# A minibinder for a bacterial DUF1801 domain-containing protein

The surface that the binder covered on this bacterial DUF1801 domain-containing protein was a set of strands and their adjoining loops, where hydrophobic and aromatic side chains lay among lysines and arginines.

Target sequence: MGGSVLSAKRKTDSDADAFLHALKHERKEEIEAVRAIIRAADQKLVERIKWNAPSYGYDDDRITFRLHPKNVVHLVFHRGAKKRTDSFTFEDETGLLDWLAGDRAVVKFDDMQDVRGKKTKLAKLVARWMKATN

Starting binder, a helical design of 83 residues: SKKEEKLKELVELVRKYYEENQGDVDEKEVLEFVKSLEKLLDEAKEKGLSKEEFHDKLGIVGIRHGVYAIPEEIIDVMLSILQ

Structure prediction before any mutation:
Amino acid sequence: MGGSVLSAKRKTDSDADAFLHALKHERKEEIEAVRAIIRAADQKLVERIKWNAPSYGYDDDRITFRLHPKNVVHLVFHRGAKKRTDSFTFEDETGLLDWLAGDRAVVKFDDMQDVRGKKTKLAKLVARWMKATN
Amino acid sequence: SKKEEKLKELVELVRKYYEENQGDVDEKEVLEFVKSLEKLLDEAKEKGLSKEEFHDKLGIVGIRHGVYAIPEEIIDVMLSILQ
Repeated sequence: MGGSVLSAKRKTDSDADAFLHALKHERKEEIEAVRAIIRAADQKLVERIKWNAPSYGYDDDRITFRLHPKNVVHLVFHRGAKKRTDSFTFEDETGLLDWLAGDRAVVKFDDMQDVRGKKTKLAKLVARWMKATN
Repeated sequence: SKKEEKLKELVELVRKYYEENQGDVDEKEVLEFVKSLEKLLDEAKEKGLSKEEFHDKLGIVGIRHGVYAIPEEIIDVMLSILQ
């Protein structure tokens, strides 16, 4: 009887590096800066490409880049790909989230100055979101 | 009709992306998302949405249906319907 099937073969960091290297986007420096903040905030996050964008979670995704059009840098905070029927609440003390549904919200980054200005709040939000959704 | 053919193409593209990203495909979810896309197309035509407004609203519709980054193929078909 072998080990866990769910996590044994994921090779996520090199896929994201290759994706971002090949990506034609106006704000690649901002994307890399946001990526660095996420990864530093929770070193247990698995990074993979899903929905044609870098995505982060433990077993299932919870934070996903939205990078289209090619000048947009958004993060979608969510509870996975499939809809849920349970009750969900989250207190966003950072004020970064723009809620689009009961368990889905967006953080937007206008430029590098905006990324830097949101760094501490984003790191806190990532940690809080992962605790609340896992 | 041309529009009807493109709407069928949207359904197939949406099925493809749910299959690739969720594994199983729920036909009710596919049709609900396509219905939301069609409503956005109607709004875009009626109100003459700018390119920026269209992409903003499309992103919101996608996120609400669990499609967090709408693929370019879907966007291209939608734009072809608006012509």

Every effect reported here rests on a computed assessment of a predicted interface, so neither structures nor outcomes were measured. All replacements were in the binder, and each mutant was built on and compared with the template, meaning the best design up to that point.

## The central loop and the contacts around target Trp51

Here His65→Pro with Tyr68→Leu lowered predicted binding sharply. The mutant could not be placed on the target with any confidence. In the template, the binder's loop residue Tyr68 lay against target Trp51, Thr64, Val76 and His78 and hydrogen-bonded to the Gly80 backbone, while binder His65 in helix 3 only grazed target Arg104. Leucine lacks tyrosine's ring and hydroxyl, and proline can disrupt a helix, so either could have been responsible.

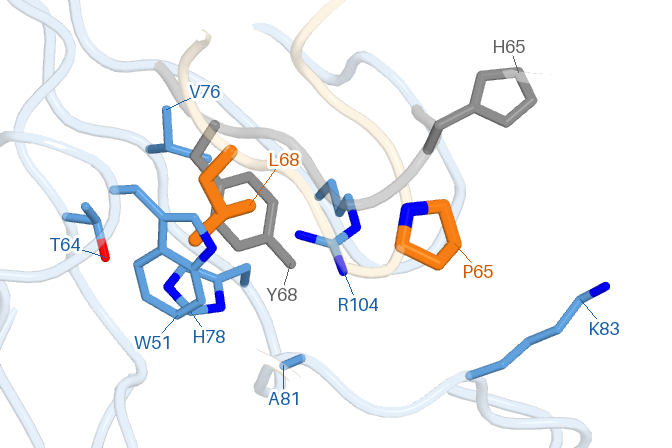
His65→Pro and Tyr68→Leu near target Trp51, Thr64, Val76, His78 and Arg104, with old side chains gray, new ones orange and target residues blue. The close-ups each come from a single predicted structure, whose polar contacts are dashed; the discussion ignores those that don't recur across predictions.

Against the template, Tyr17→Lys with Leu37→Met was predicted to bind more strongly. In helix 1, Tyr17 had only brushed target Trp51, whereas lysine packed against it, plausibly using its long aliphatic stem. Position 37 in helix 2 made no lasting target contact with either side chain. Binder Pro71 also settled against Trp51, while binder Asn21, Gln22 and Ala69 each lost some packing. Neither replacement could be credited alone, and both were carried forward as the new template.

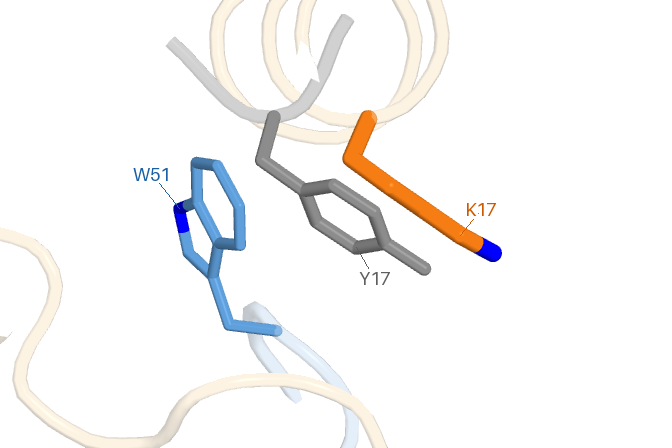
Tyr17→Lys beside target Trp51.

## Helices 3 and 4 along target Arg66 and His68

In the presence of Ile75→Val, predicted binding appeared greatly diminished. Both side chains at this helix 4 position packed against target His68, but the mutant lost the backbone hydrogen bond from binder Arg64 to target Arg104. Removing one carbon may have altered how the helices sat, although the contacts hardly explained so large a drop.

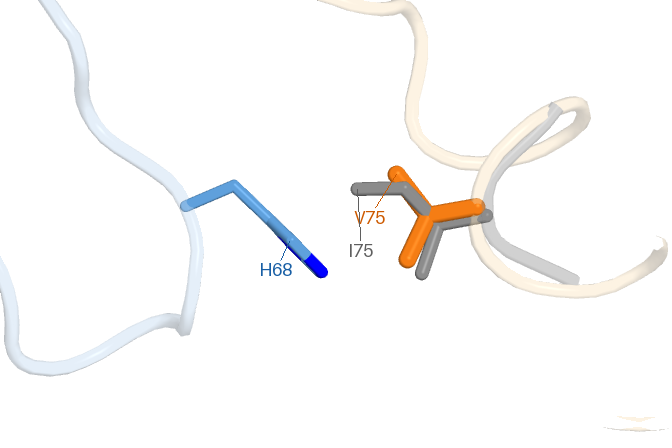
Ile75→Val beside target His68.

Carrying His55→Asn, the binder was expected to attach less firmly. Asparagine kept this helix 3 position against target Pro69 but lost its backbone hydrogen bond to target Arg66. Hydrogen bonds from binder Ile63 and Arg64 to target Arg104, and from binder Tyr68 to target Gly80, also disappeared. The histidine ring may have helped seat the whole helix.

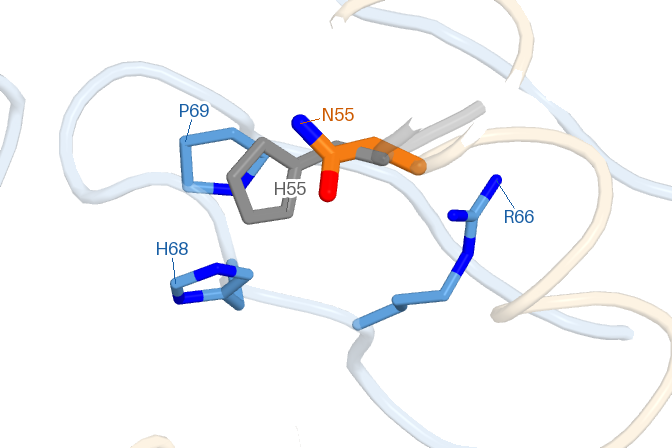
His55→Asn with target Arg66, His68 and Pro69.

Asp56→His was worth a look, because it impaired predicted binding. Old and new side chains alike only skimmed target Arg66 from helix 3, and binder Arg64 lost its backbone bond to target Arg104. A negative charge near the arginine may have been useful even without a salt bridge.

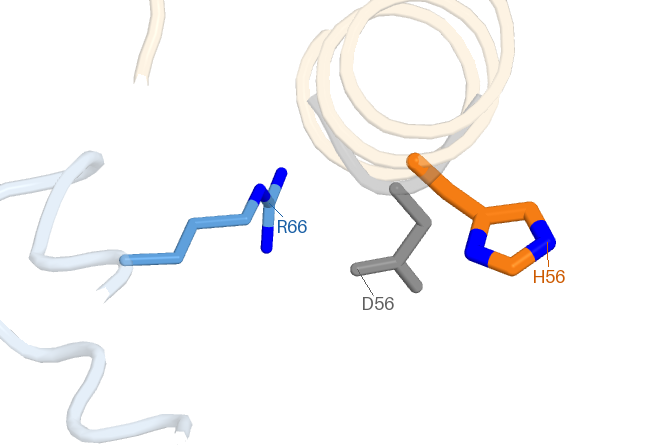
Asp56→His near target Arg66.

When Tyr18→Trp and Pro71→Ile were modeled together, the complex was destabilized. Tyr18 in helix 1 and Pro71 in the loop had both rested on target Trp51, and neither new residue held a target contact. The binder shifted, pulling its Lys17 and Asn21 off Trp51 as well. New contacts, including a salt bridge from binder Glu29 to target Lys83, apparently did not make up for releasing the tryptophan.

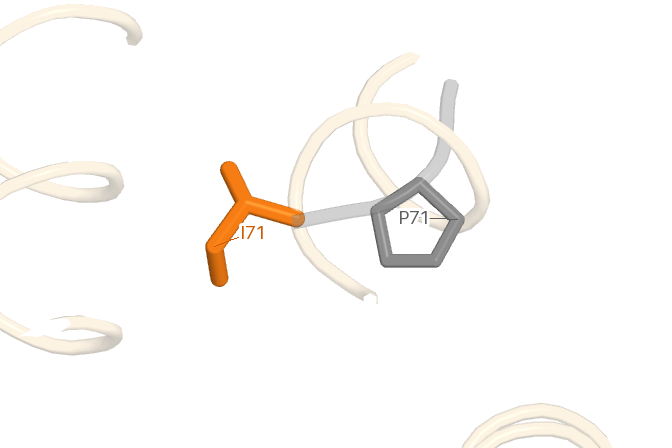
Pro71→Ile, with the old binder laid onto the new pose and no target residue close enough to draw.

## The target's lysine-bearing rim and the binder positions behind it

Here Gly66→Gln raised predicted binding. The binder's loop glycine had scarcely reached target Ala81 and Arg104. Glutamine packed against target Ala81 and Lys83 and hydrogen-bonded to the backbone of Lys82 and Lys83. Its length and amide group seemed well suited to the exposed backbone of this target loop. This mutant became the template.

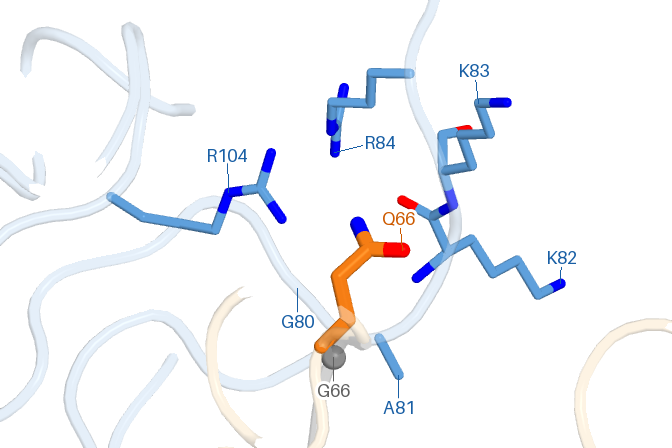
Gly66→Gln beside target Ala81, Lys82, Lys83 and Arg104.

Compared with the new template, Gln22→Glu was equivalent in predicted binding. The helix 1 glutamine had lightly touched target Trp51 and Ala81, while glutamate formed a salt bridge with target Lys50 and a hydrogen bond to Trp51. Exposed polar pairs often gain little over contact with water, which could explain why the template was not displaced.

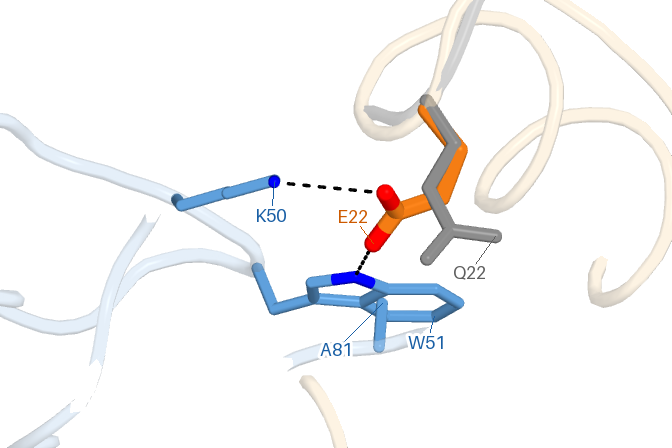
Gln22→Glu with target Lys50, Trp51 and Ala81.

With Gln22→Glu and Val34→Ile both present, predicted binding appeared essentially unaffected. Glutamate again bonded to target Lys50 and Trp51, and position 34 in helix 2 stayed clear of the target. Binder Pro71 gained packing against target Asn52, while binder Ile60 lost it against target Leu100.

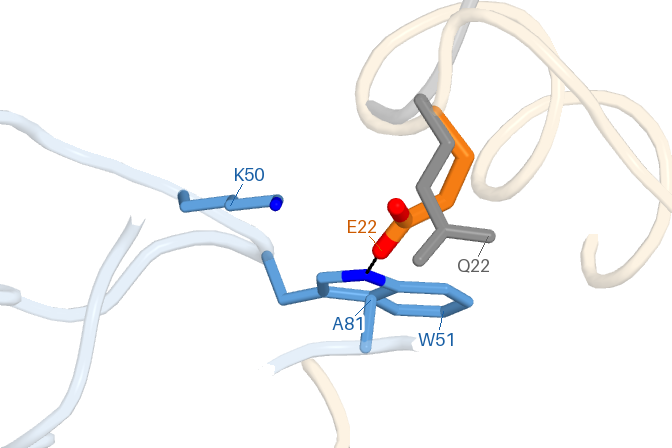
Gln22→Glu, from the double mutant with Val34→Ile, near target Lys50, Trp51 and Ala81.

Carrying His65→Asn, the binder was predicted to attach far less firmly. The histidine had no persistent target contact in this template, and asparagine only grazed target Arg104, so the contacts did not explain the loss. Histidine may have supported the end of helix 3 and the loop after it. The result also meant that the earlier His65→Pro and Tyr68→Leu outcome could not be pinned on the tyrosine.

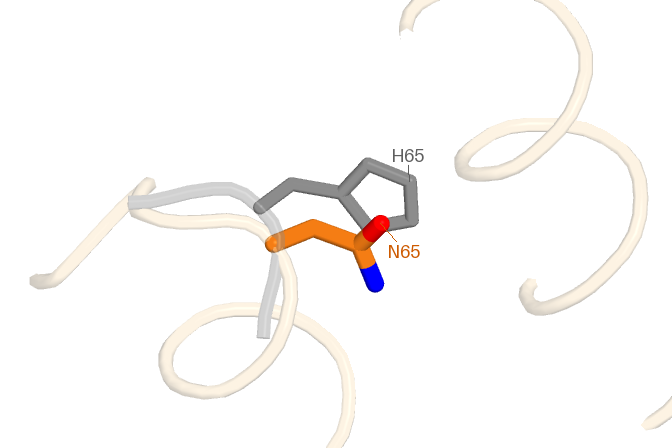
His65→Asn, with no target residue close enough to draw.

Val34→Ile on its own was of interest, because it hardly moved predicted binding. Neither side chain engaged the target. Binder Pro71 and Glu73 picked up contacts with target Asn52, while binder Gln66 lost its bond to the backbone of target Lys82. Helix 2 seemed to tolerate the extra carbon without profiting from it.

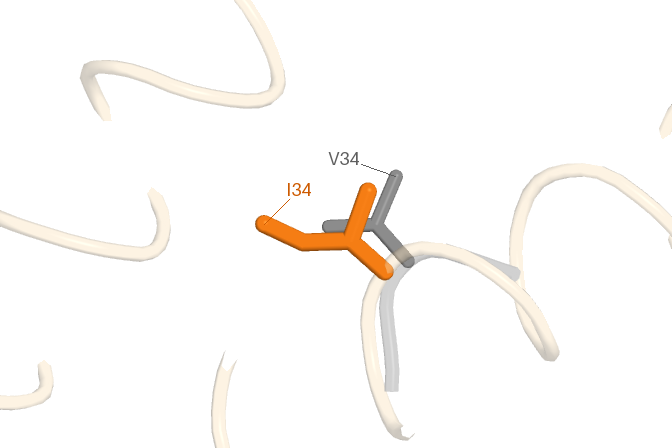
Val34→Ile, with no target residue near enough to be shown.

When Gly59→Ser was modeled, the stability of the complex was about the same. Serine packed against target Arg66, which the helix 3 glycine had only approached. However, binder Ile60 came off target Leu100 and binder Gln66 lost its bond to target Lys82, possibly offsetting the new contact.

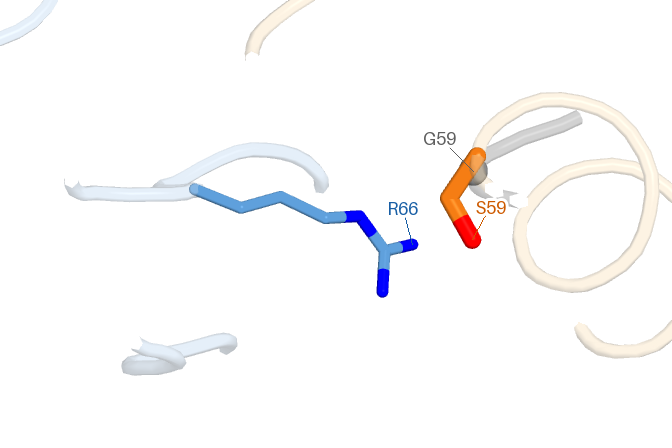
Gly59→Ser beside target Arg66.

Here Gln22→Glu with Ser36→Ala kept predicted binding steady. Glutamate made the same bonds to target Lys50 and Trp51 as before, and position 36 in helix 2 had no regular target contact as serine or alanine. The salt bridge was thus reproducible but brought no evident benefit, and none of the Gln22→Glu mutants was carried forward.

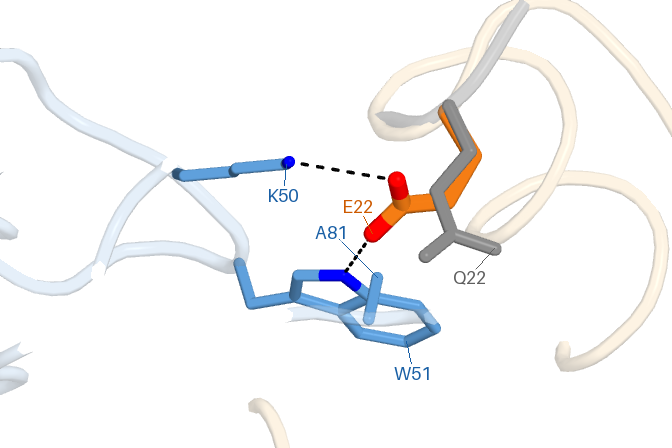
Gln22→Glu, from the double mutant with Ser36→Ala, near target Lys50, Trp51 and Ala81.

## From helix 3 through the loop to helix 4

Against the template, Asp56→Glu was about equal in predicted binding. The longer side chain still only skimmed target Arg66 and now just reached target Lys108. Together with the histidine result, this suggested that negative charge mattered more than length at binder position 56.

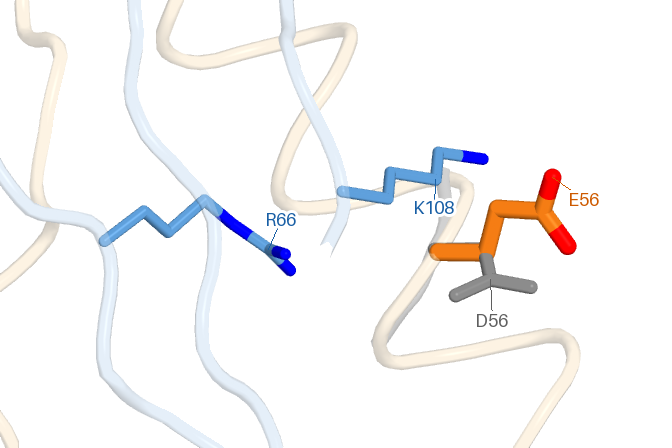
Asp56→Glu near target Arg66 and Lys108.

In the presence of Glu72→Arg, predicted binding appeared diminished. The helix 4 glutamate had packed against target His68 and formed a salt bridge with target Lys70. Arginine kept the packing but put a positive charge next to the lysine. That switch from attraction to repulsion probably outweighed a new hydrogen bond from binder Glu73 to target Asn52.

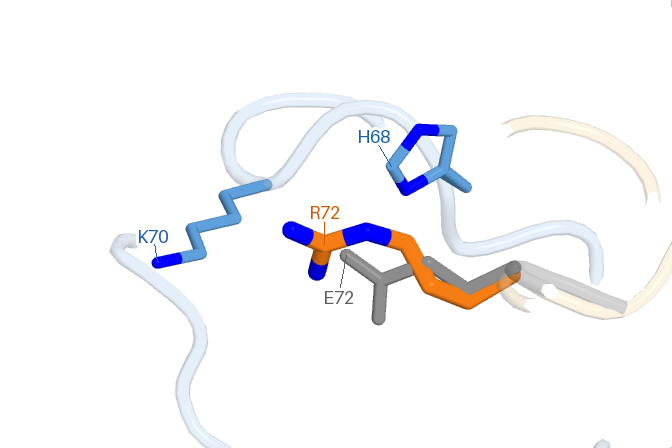
Glu72→Arg with target His68 and Lys70.

Carrying Lys17→Arg and Ala69→Gly, the binder was expected to attach much less firmly. Arginine packed against target Trp51 as lysine had. The loop alanine had lightly touched target Trp51, Ala53, Phe65 and Arg66, and glycine retained only the first. Binder Pro71 left Trp51, and binder Glu72 lost its salt bridge to target Lys70. A looser loop was a plausible cause, though the two replacements were not separated.

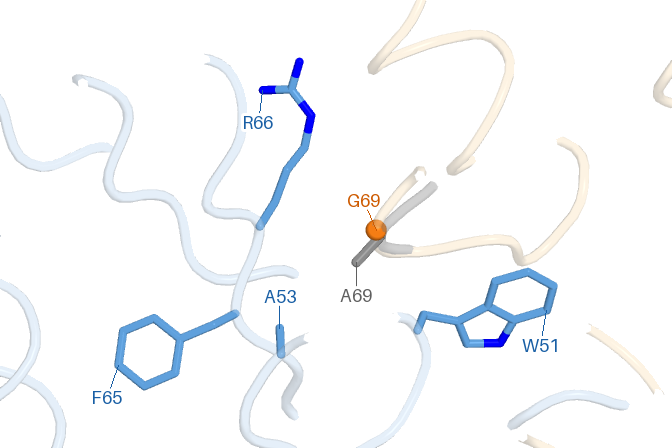
Ala69→Gly with target Trp51, Ala53, Phe65 and Arg66.

Ile63→Asn was worth a look, because it severely impaired predicted binding. From helix 3, isoleucine had packed against target Val76, Leu100 and Arg104. Asparagine kept the backbone hydrogen bond to Arg104 but none of the packing, as might be expected of a polar amide on a hydrophobic patch. Binder His55, Arg64 and Gln66 each lost a hydrogen bond too, although binder Phe33 gained contact with target Trp51.

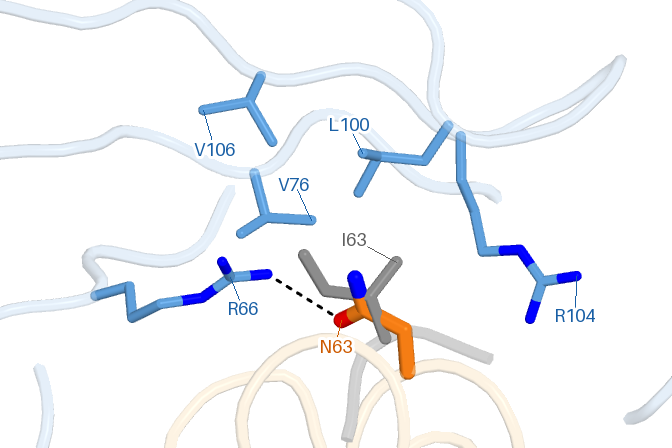
Ile63→Asn with target Val76, Leu100 and Arg104.

When Gln66→Arg and Glu72→Asp were modeled together, the complex was largely unaffected. Arginine still packed against target Ala81 and Lys83, but traded the hydrogen bonds to the target backbone for a salt bridge with target Asp103, close to the like charge of Arg104. Aspartate preserved the bridge to target Lys70 and hydrogen-bonded to target His68. Gains and losses may have balanced.

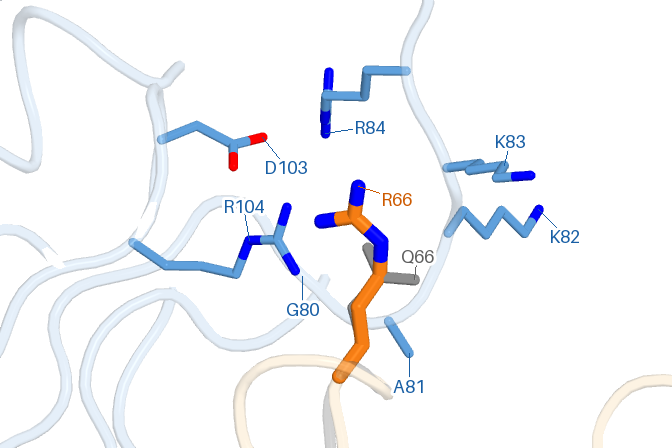
Gln66→Arg with target Ala81, Lys82, Lys83, Asp103 and Arg104.

Here Gln22→Val with Ala69→Phe lowered predicted binding steeply. Valine, like glutamine, only brushed target Trp51 and Ala81. Phenylalanine pressed against target Asn52, Ala53, Arg66, Leu67 and His68, far more contact than alanine had made. Binder Glu72 lost its bridge to target Lys70, while binder Glu32 gained one to target Lys83. The ring may have been too bulky for the space, but its effect was not isolated.

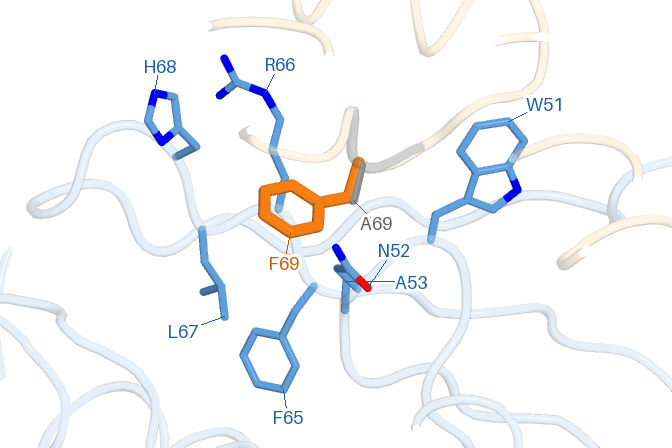
Ala69→Phe among target Asn52, Ala53, Arg66, Leu67 and His68.

## The whole interface

The best design overall carried Tyr17→Lys, Leu37→Met and Gly66→Gln. Its predicted binding was far better than that of the starting binder, and its interface was modeled with confidence.

Final binder: SKKEEKLKELVELVRKKYEENQGDVDEKEVLEFVKSMEKLLDEAKEKGLSKEEFHDKLGIVGIRHQVYAIPEEIIDVMLSILQ

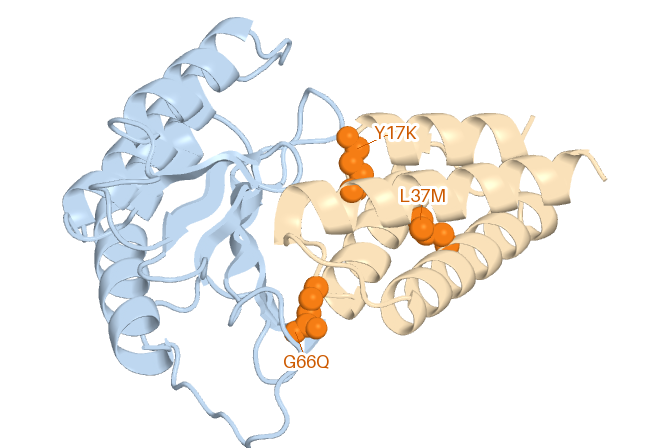
The final complex, with the target pale blue, the binder pale orange and the side chains that differ from the start shown as orange spheres.

The predictions favored a hydrophobic center, with binder Ile63 against target Val76, Leu100 and Arg104. Binder Ile60 and Tyr68 packed alongside it, though neither was tested alone. Target Trp51 was best kept enclosed, in the final design by binder Lys17, Tyr18, Asn21, Val67 and Pro71.

At the edges, the models favored a long polar side chain at binder position 66 to reach the target loop from Ala81 to Lys83, and acidic residues at binder positions 56 and 72, facing target Arg66 and Lys70. They also preferred keeping binder His55, His65 and Ile75, and tentatively the small Ala69, since mutants with either glycine or phenylalanine there fared much worse.

The changes to avoid, on these predictions, were a polar residue at binder position 63, a positive charge at 72 and a shorter side chain at 75. Extra contacts alone, such as the salt bridge from binder position 22, did not assure better predicted binding.